The target is the histidine triad nucleotide-binding protein of Entamoeba histolytica.

Target sequence: MADSCIFCKIAQKQIPSTIVYEDDEIFAFKDINPIAPIHILVIPKQHIASLNEITEENEAFIGKVLYKVSLIGKKECPEGYRVVNNIGEDAGQTVKHIHFHILGGKKLAWDKL

Starting antibody Fv, numbered sequentially along each chain: VH: QVQLQESGPGLVKPSETLSLTCTVSGFPVGSGHWHWVRQAPGKGLEWLGVILRGGDTYYNTPFTSRLTISVDTSKNQFSLKLSSVTAADTAVYYCARLRTKTGTHWGQGTLVTVSS VL: EIVLTQSPDFQSVTPKEKVTITCRASQSVTKLLHWYQQKPDQSPKLLIKHATTLESGIPSRFSGSGSGTDFTLTINSLEAEDAATYYCQQGFSVRSTFGQGTKLEIK

A model of the two together, with the target as the first chain:
Amino acid sequence: MADSCIFCKIAQKQIPSTIVYEDDEIFAFKDINPIAPIHILVIPKQHIASLNEITEENEAFIGKVLYKVSLIGKKECPEGYRVVNNIGEDAGQTVKHIHFHILGGKKLAWDKL
Amino acid sequence: QVQLQESGPGLVKPSETLSLTCTVSGFPVGSGHWHWVRQAPGKGLEWLGVILRGGDTYYNTPFTSRLTISVDTSKNQFSLKLSSVTAADTAVYYCARLRTKTGTHWGQGTLVTVSS
Amino acid sequence: EIVLTQSPDFQSVTPKEKVTITCRASQSVTKLLHWYQQKPDQSPKLLIKHATTLESGIPSRFSGSGSGTDFTLTINSLEAEDAATYYCQQGFSVRSTFGQGTKLEIK
């Protein structure tokens, strides 16, 4: 639920974060436990639990989110970046609010799937 | 042109299962997202749930334990089952496609009365 | 759950007057807010999609505005045929919701 969602609280600035980018629809902040030299989380301000909740009605909204991910990724990681979105328990999703990881600032191993 | 038609019994006894079918014409049922909406007499529209392309279902919270929506691609139909009904479940039931890009499509509605 | 709250619940209106109906969402739905008209014994009819876009075949006296959480449906010179119940509906969440409805009567 939105009131109990830690990422909703971060986007509303009720919980402190190191902000990378913000507009009316998108909030981007540094991960507090980075796994690469650049590790940014990009979230919609609106609460959507995962990509499984994208429908034929809201599909254009997620496209806007991904466009902003690309702008942030290009600016922060000009040598390249990996975008990761985890869905469900097997993929390691612990917060049920869509978030895209931007990972970069070093060569990233592909064989750690 | 997408067309939707509800069918099923108009009278259901308390504690039994309400079962309705929506026949879809002009579009493959397996390629869309399909909704059920109801309206109790004199009341507003109440969204019940959706089955997405691929079979995932999402239900309005009060109905998660009683509601099942399913698809039958061989008959080009989708269905609603609502278990353990009471008089509060008396309503007109609509099947719908709520894709606004092409306009929304609604069945004509079918009244289901829950009565002894 | 995204709650949509309409205002007013009921309004009796003289023909030719301007009517304003509001819908407030408990959280942002972007512009994925739609307006329906329902007459007795009929299925809901889409009037306005994506907050502001008039559906094909709907008279131009109907208009919509808003984004995020606050939305308005306006009927600019009410006609007798506009007596109906009006609903807002959000399509942003996979769990869609409807407002409680606004009944308009002609007097």

Every structure and effect described here comes from comparing computed models, not from measurement.

## Mutant 1

For heavy-chain T100→K / light-chain V94→H, predicted affinity is severely compromised relative to the starting design, our initial template. In the template, heavy-chain T100 in CDR-H3 hydrogen-bonds to target E57, and light-chain V94 in CDR-L3 rests against target E53 and T55. The mutant cannot be placed reliably on the target, so its contacts are unknown.

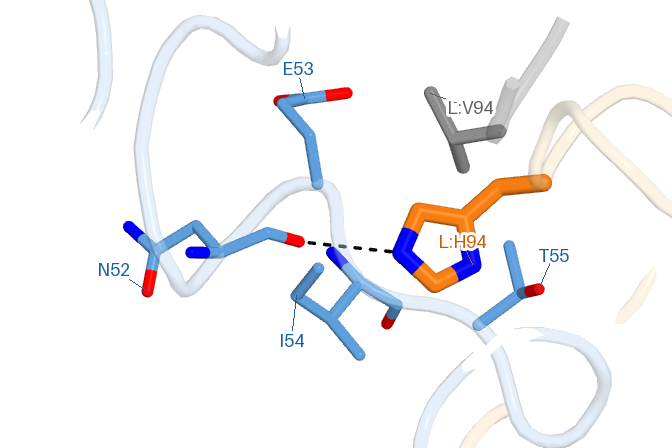
Light-chain V94→H beside target N52, E53 and T55, with the old side chain gray, the new one orange and target residues blue. Only one of the repeated predictions is pictured each time, with dashes for its possible hydrogen bonds; the text follows the consensus of the predictions, so the two can differ.

## Mutant 2

After heavy-chain L98→F / light-chain G91→A, the binder is expected to roughly match the template in affinity, and neither substitution is kept. Heavy-chain position 98 in CDR-H3 only grazes target E57 with either side chain. Light-chain A91 in CDR-L3 now packs against that glutamate, but light-chain H34 loses its hydrogen bond to it, so gains and losses may cancel.

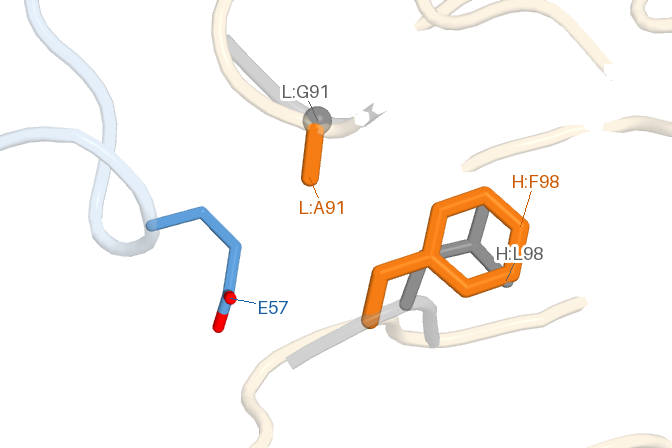
Light-chain G91→A / heavy-chain L98→F near target E57.

## Mutant 3

Once heavy-chain T100→V / light-chain G91→R is introduced, modelled binding is neither appreciably tighter nor weaker, and the template stays. Valine lacks threonine's hydroxyl, and heavy-chain position 100 loses its hydrogen bonds to target E57. Light-chain R91 forms a salt bridge to the same residue, perhaps compensating.

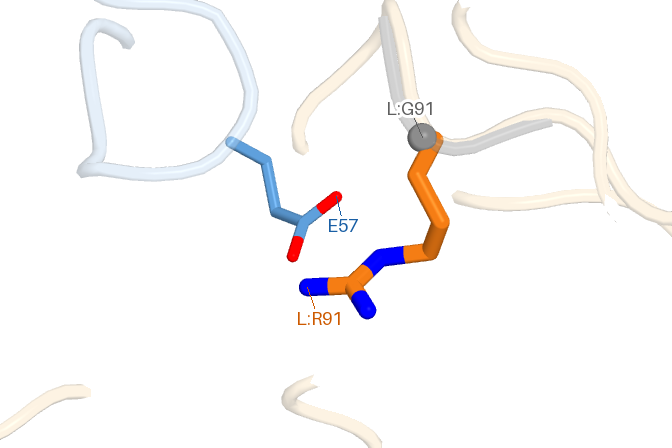
Light-chain G91→R near target E57.

## Mutant 4

Relative to the template, heavy-chain L98→R / light-chain V94→H is predicted to strongly disfavor complex formation. Again, no reliable binding orientation emerges. The substitution shared with mutant 1 suggests that histidine fits poorly where the smaller valine meets target E53 and T55, although it is never tested alone.

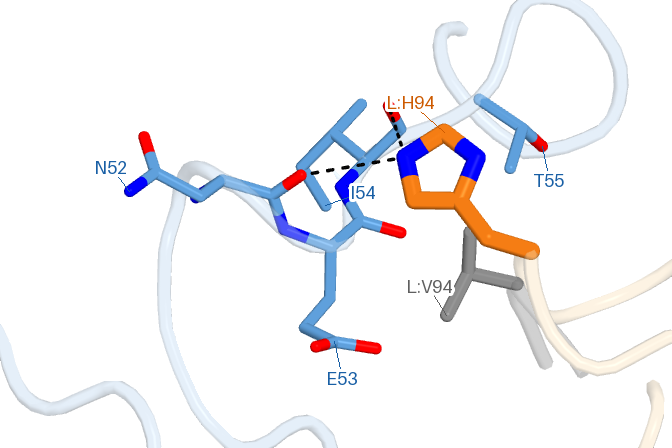
Light-chain V94→H with target N52, E53, I54 and T55.

## Mutant 5

For light-chain S28→F / F92→H, computed affinity is probably compromised. In CDR-L1, light-chain F28 trades serine's hydrogen bond to target Q46 for contact with target D24 and E25, acidic partners that may suit a phenyl ring poorly. In CDR-L3, light-chain H92 keeps the old contacts but sets a more polar ring against hydrophobic target I48 and F61. Either could be costly, and the template is unchanged.

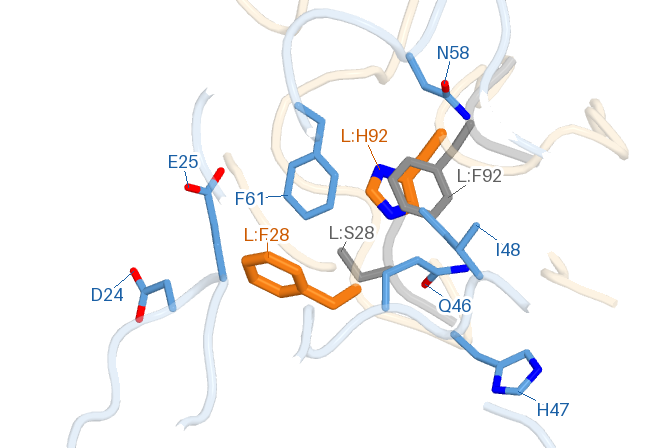
Light-chain S28→F / F92→H with target D24, E25, Q46, I48, N58 and F61.

## Mutant 6

After heavy-chain H33→N / R99→S, the binder shows a predicted gain in affinity, and this mutant becomes the template. Both old side chains lie against target E56, the arginine forming a salt bridge. Now heavy-chain N33 in CDR-H1 hardly reaches the target, while heavy-chain S99 in CDR-H3 hydrogen-bonds to target E56 and E57. Heavy-chain K101 also settles against target E56. Smaller side chains may let the loop fit better, outweighing the lost charge pair.

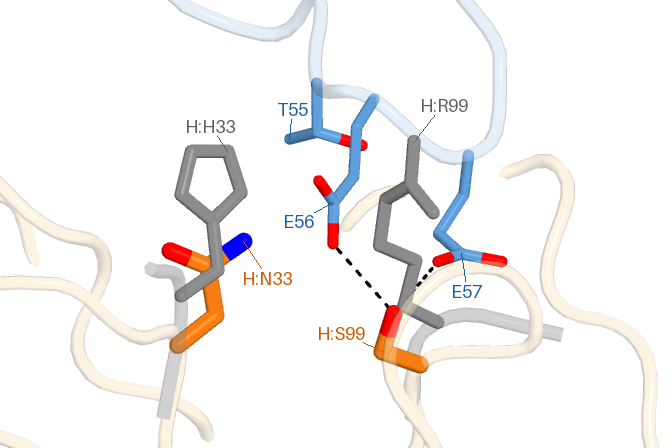
Heavy-chain H33→N / R99→S with target T55, E56 and E57.

## Mutant 7

Once heavy-chain D56→N / T102→R is introduced, predicted binding becomes slightly tighter, and both substitutions are carried forward. Heavy-chain R102 in CDR-H3 packs and forms a salt bridge with target E56, which the shorter threonine only brushes. Heavy-chain position 56 in CDR-H2 stays in marginal contact with target N52, though removing a negative charge near this acidic surface may help too.

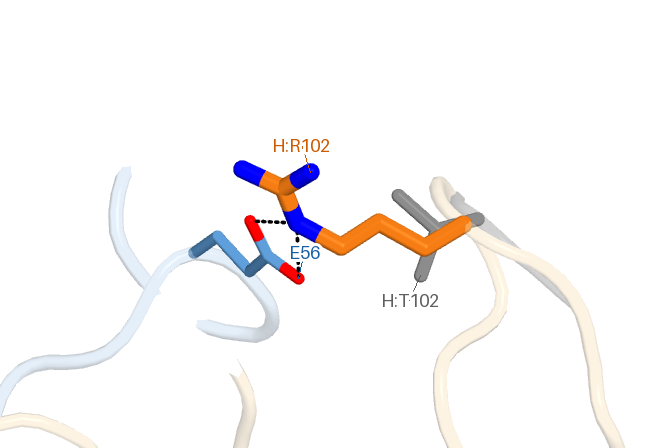
Heavy-chain T102→R near target E56.

## Mutant 8

Relative to the template, heavy-chain K101→L / light-chain T30→K strongly disfavors complex formation in the model. Leucine still lies against target E56, but the lysine's salt bridge to target E59 and hydrogen bond to the target E56 backbone disappear. Light-chain position 30 in CDR-L1 contacts target F61 before and after, making the lost CDR-H3 polar contacts the more visible suspect.

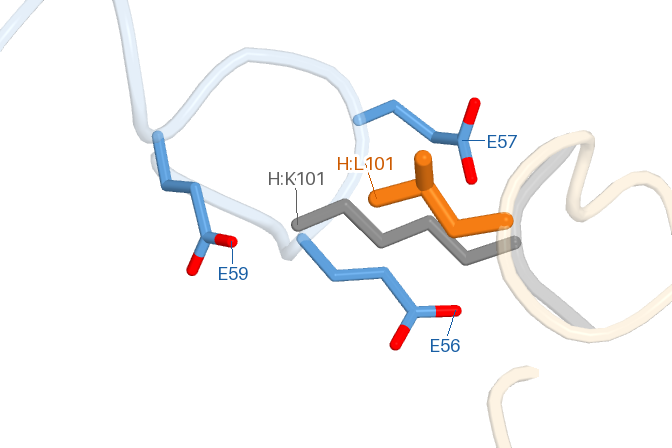
Heavy-chain K101→L with target E56, E57 and E59.

## Mutant 9

For heavy-chain N56→D / light-chain T30→N, predicted affinity is reduced. Light-chain N30 stays against target F61 and adds a hydrogen bond to target E25, so the contacts do not readily explain the loss. Heavy-chain D56 makes no lasting contact, but its restored negative charge may be repelled by the acidic target surface.

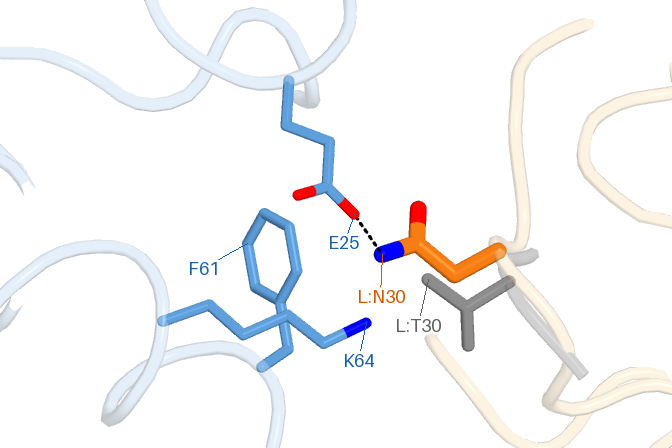
Light-chain T30→N with target E25, F61 and K64.

## Mutant 10

After heavy-chain K101→N / light-chain L32→N, a large loss in affinity is expected. Heavy-chain N101 preserves the hydrogen bond to the target E56 backbone but cannot form a salt bridge to target E59, and heavy-chain R102 loses its own bridge. In CDR-L1, light-chain N32 exchanges packing against target N58 for a hydrogen bond to the target E57 backbone. As in mutant 8, the missing lysine charge plausibly contributes.

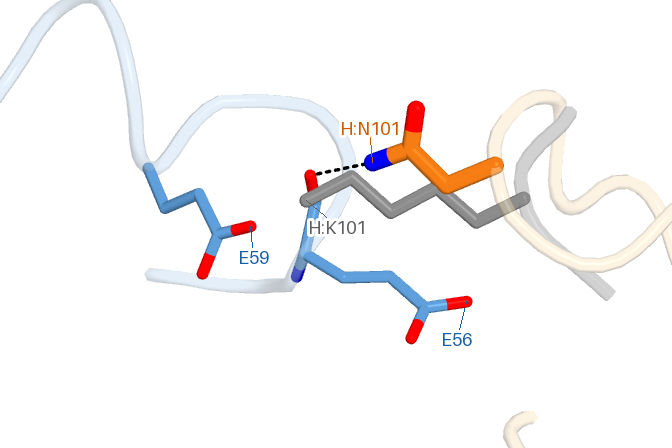
Heavy-chain K101→N with target E56 and E59.

## Mutant 11

Once light-chain T30→H / G91→S is introduced, the antibody is modelled as a tighter binder and becomes the template. Light-chain H30 retains contact with target F61 while adding a hydrogen bond to target Q46, as light-chain Q27 and the S28 backbone also do. Light-chain S91 packs against and hydrogen-bonds to target E57, which glycine scarcely reaches. Either substitution, or both, could supply the gain.

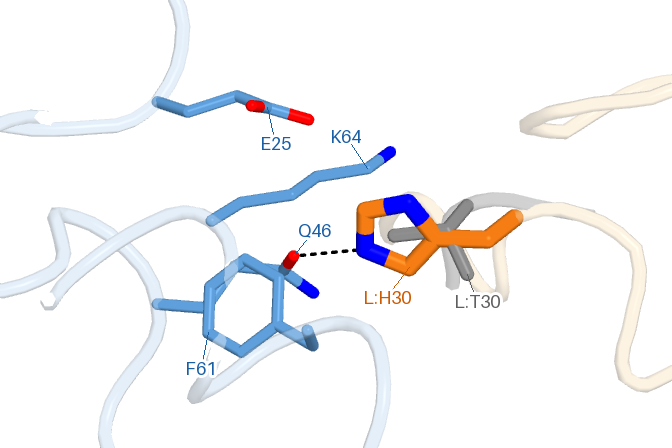
Light-chain T30→H with target E25, Q46, F61 and K64.

## Mutant 12

Relative to the new template, light-chain Q27→T / S91→R is predicted to greatly disfavor complex formation. The shorter light-chain T27 in CDR-L1 loses the hydrogen bond to target Q46. Light-chain R91 makes a salt bridge to target E57, but light-chain L32 stops packing there, and heavy-chain K101 loses its bond to the target E56 backbone. Arginine, tolerated in place of glycine in mutant 3, may cost more when it displaces a useful serine.

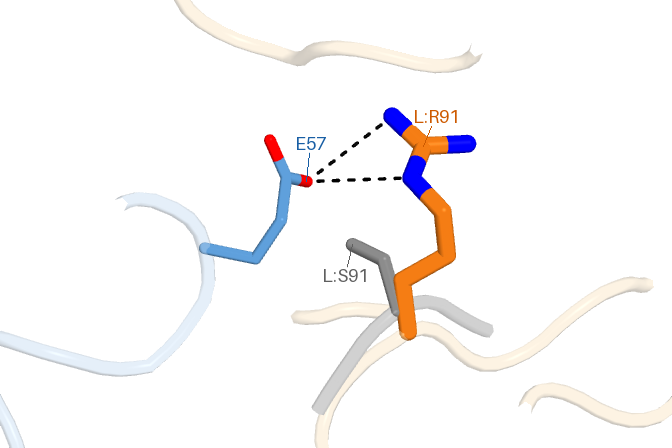
Light-chain S91→R near target E57.

## Mutant 13

For heavy-chain L98→N / light-chain H30→I, computed affinity is sharply reduced. Heavy-chain position 98 remains peripheral, although an effect on loop shape is possible. Light-chain I30 still meets target F61, but the hydrogen bonds to target Q46 gained in mutant 11 vanish. Hydrophobic contact alone seems a poor replacement for histidine's dual role.

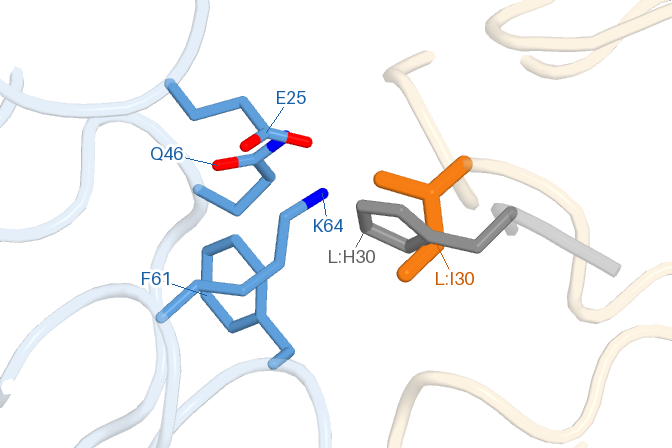
Light-chain H30→I with target E25, Q46, F61 and K64.

## Mutant 14

After heavy-chain T100→K / light-chain F92→L, predicted affinity falls far below the template's. Heavy-chain K100 keeps the backbone hydrogen bond to target E57 but loses threonine's side-chain bond and packing, without gaining a salt bridge. Opposite charges do not necessarily pair. The smaller light-chain L92 still contacts target Q46 and F61 but no longer packs against target N58, so both substitutions may contribute.

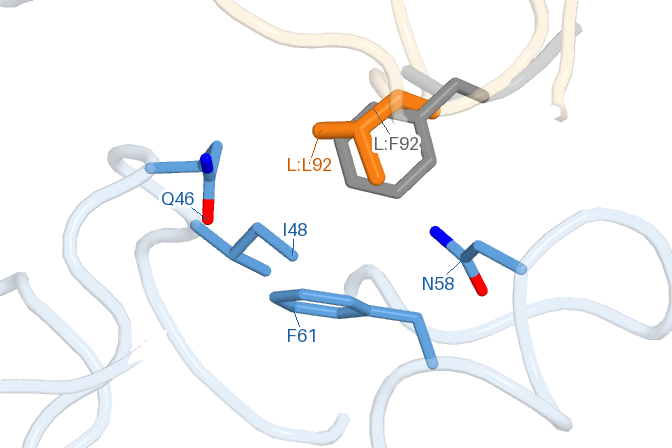
Light-chain F92→L with target Q46, I48, N58 and F61.

## Mutant 15

Once heavy-chain R102→T / light-chain S91→R is introduced, modelled binding becomes much weaker. Heavy-chain T102 gives up the packing and salt bridge with target E56. Light-chain R91 bridges to target E57 in place of serine's hydrogen bond and packing. The same neighboring contacts disappear as in mutant 12, suggesting that arginine crowds this template.

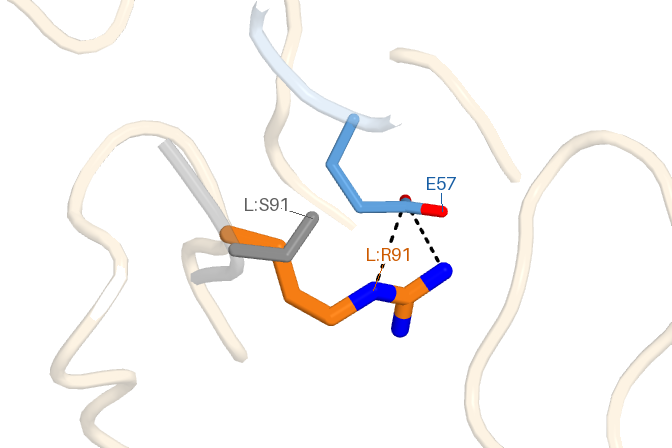
Light-chain S91→R beside target E57.

## What the target wants

The best design is mutant 11, predicted to bind far better than the starting antibody. It carries heavy-chain H33→N / D56→N / R99→S / T102→R and light-chain T30→H / G91→S.

Final sequence: VH: QVQLQESGPGLVKPSETLSLTCTVSGFPVGSGNWHWVRQAPGKGLEWLGVILRGGNTYYNTPFTSRLTISVDTSKNQFSLKLSSVTAADTAVYYCARLSTKRGTHWGQGTLVTVSS VL: EIVLTQSPDFQSVTPKEKVTITCRASQSVHKLLHWYQQKPDQSPKLLIKHATTLESGIPSRFSGSGSGTDFTLTINSLEAEDAATYYCQQSFSVRSTFGQGTKLEIK

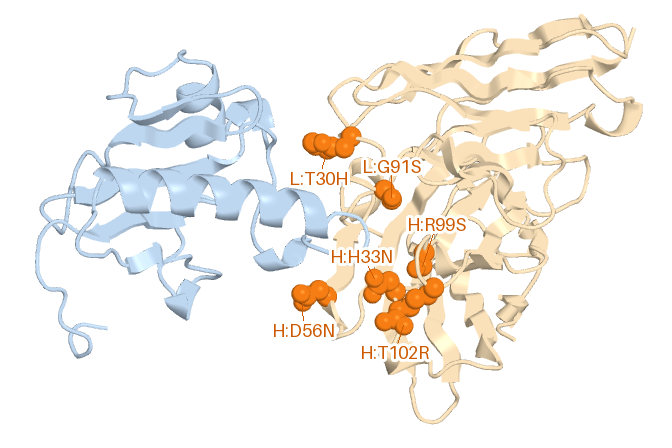
The final complex, with the target pale blue, the binder pale orange and side chains that differ from the start as orange spheres.

The predictions favor positive charges at particular positions facing the target's acidic stretch: heavy-chain K101 for target E59, heavy-chain R102 for target E56, and the unvaried light-chain R95 for target E53. Around target E57 they favor small hydroxyl-bearing residues, heavy-chain T100 and light-chain S91. Compact, neutral polar residues appear to suit heavy-chain positions 33, 56 and 99.

At target Q46 and F61, the predictions favor rings supported by hydrogen bonds: light-chain H30 both packs and bonds, light-chain F92 supplies a broad hydrophobic face, and light-chain Q27 adds polar reach.

They argue against removing the charge at heavy-chain position 101, restoring an acid at heavy-chain position 56, or introducing heavy-chain K100, light-chain H94, or arginine in place of light-chain S91. Because every mutant pairs two substitutions, each single-position preference remains an inference.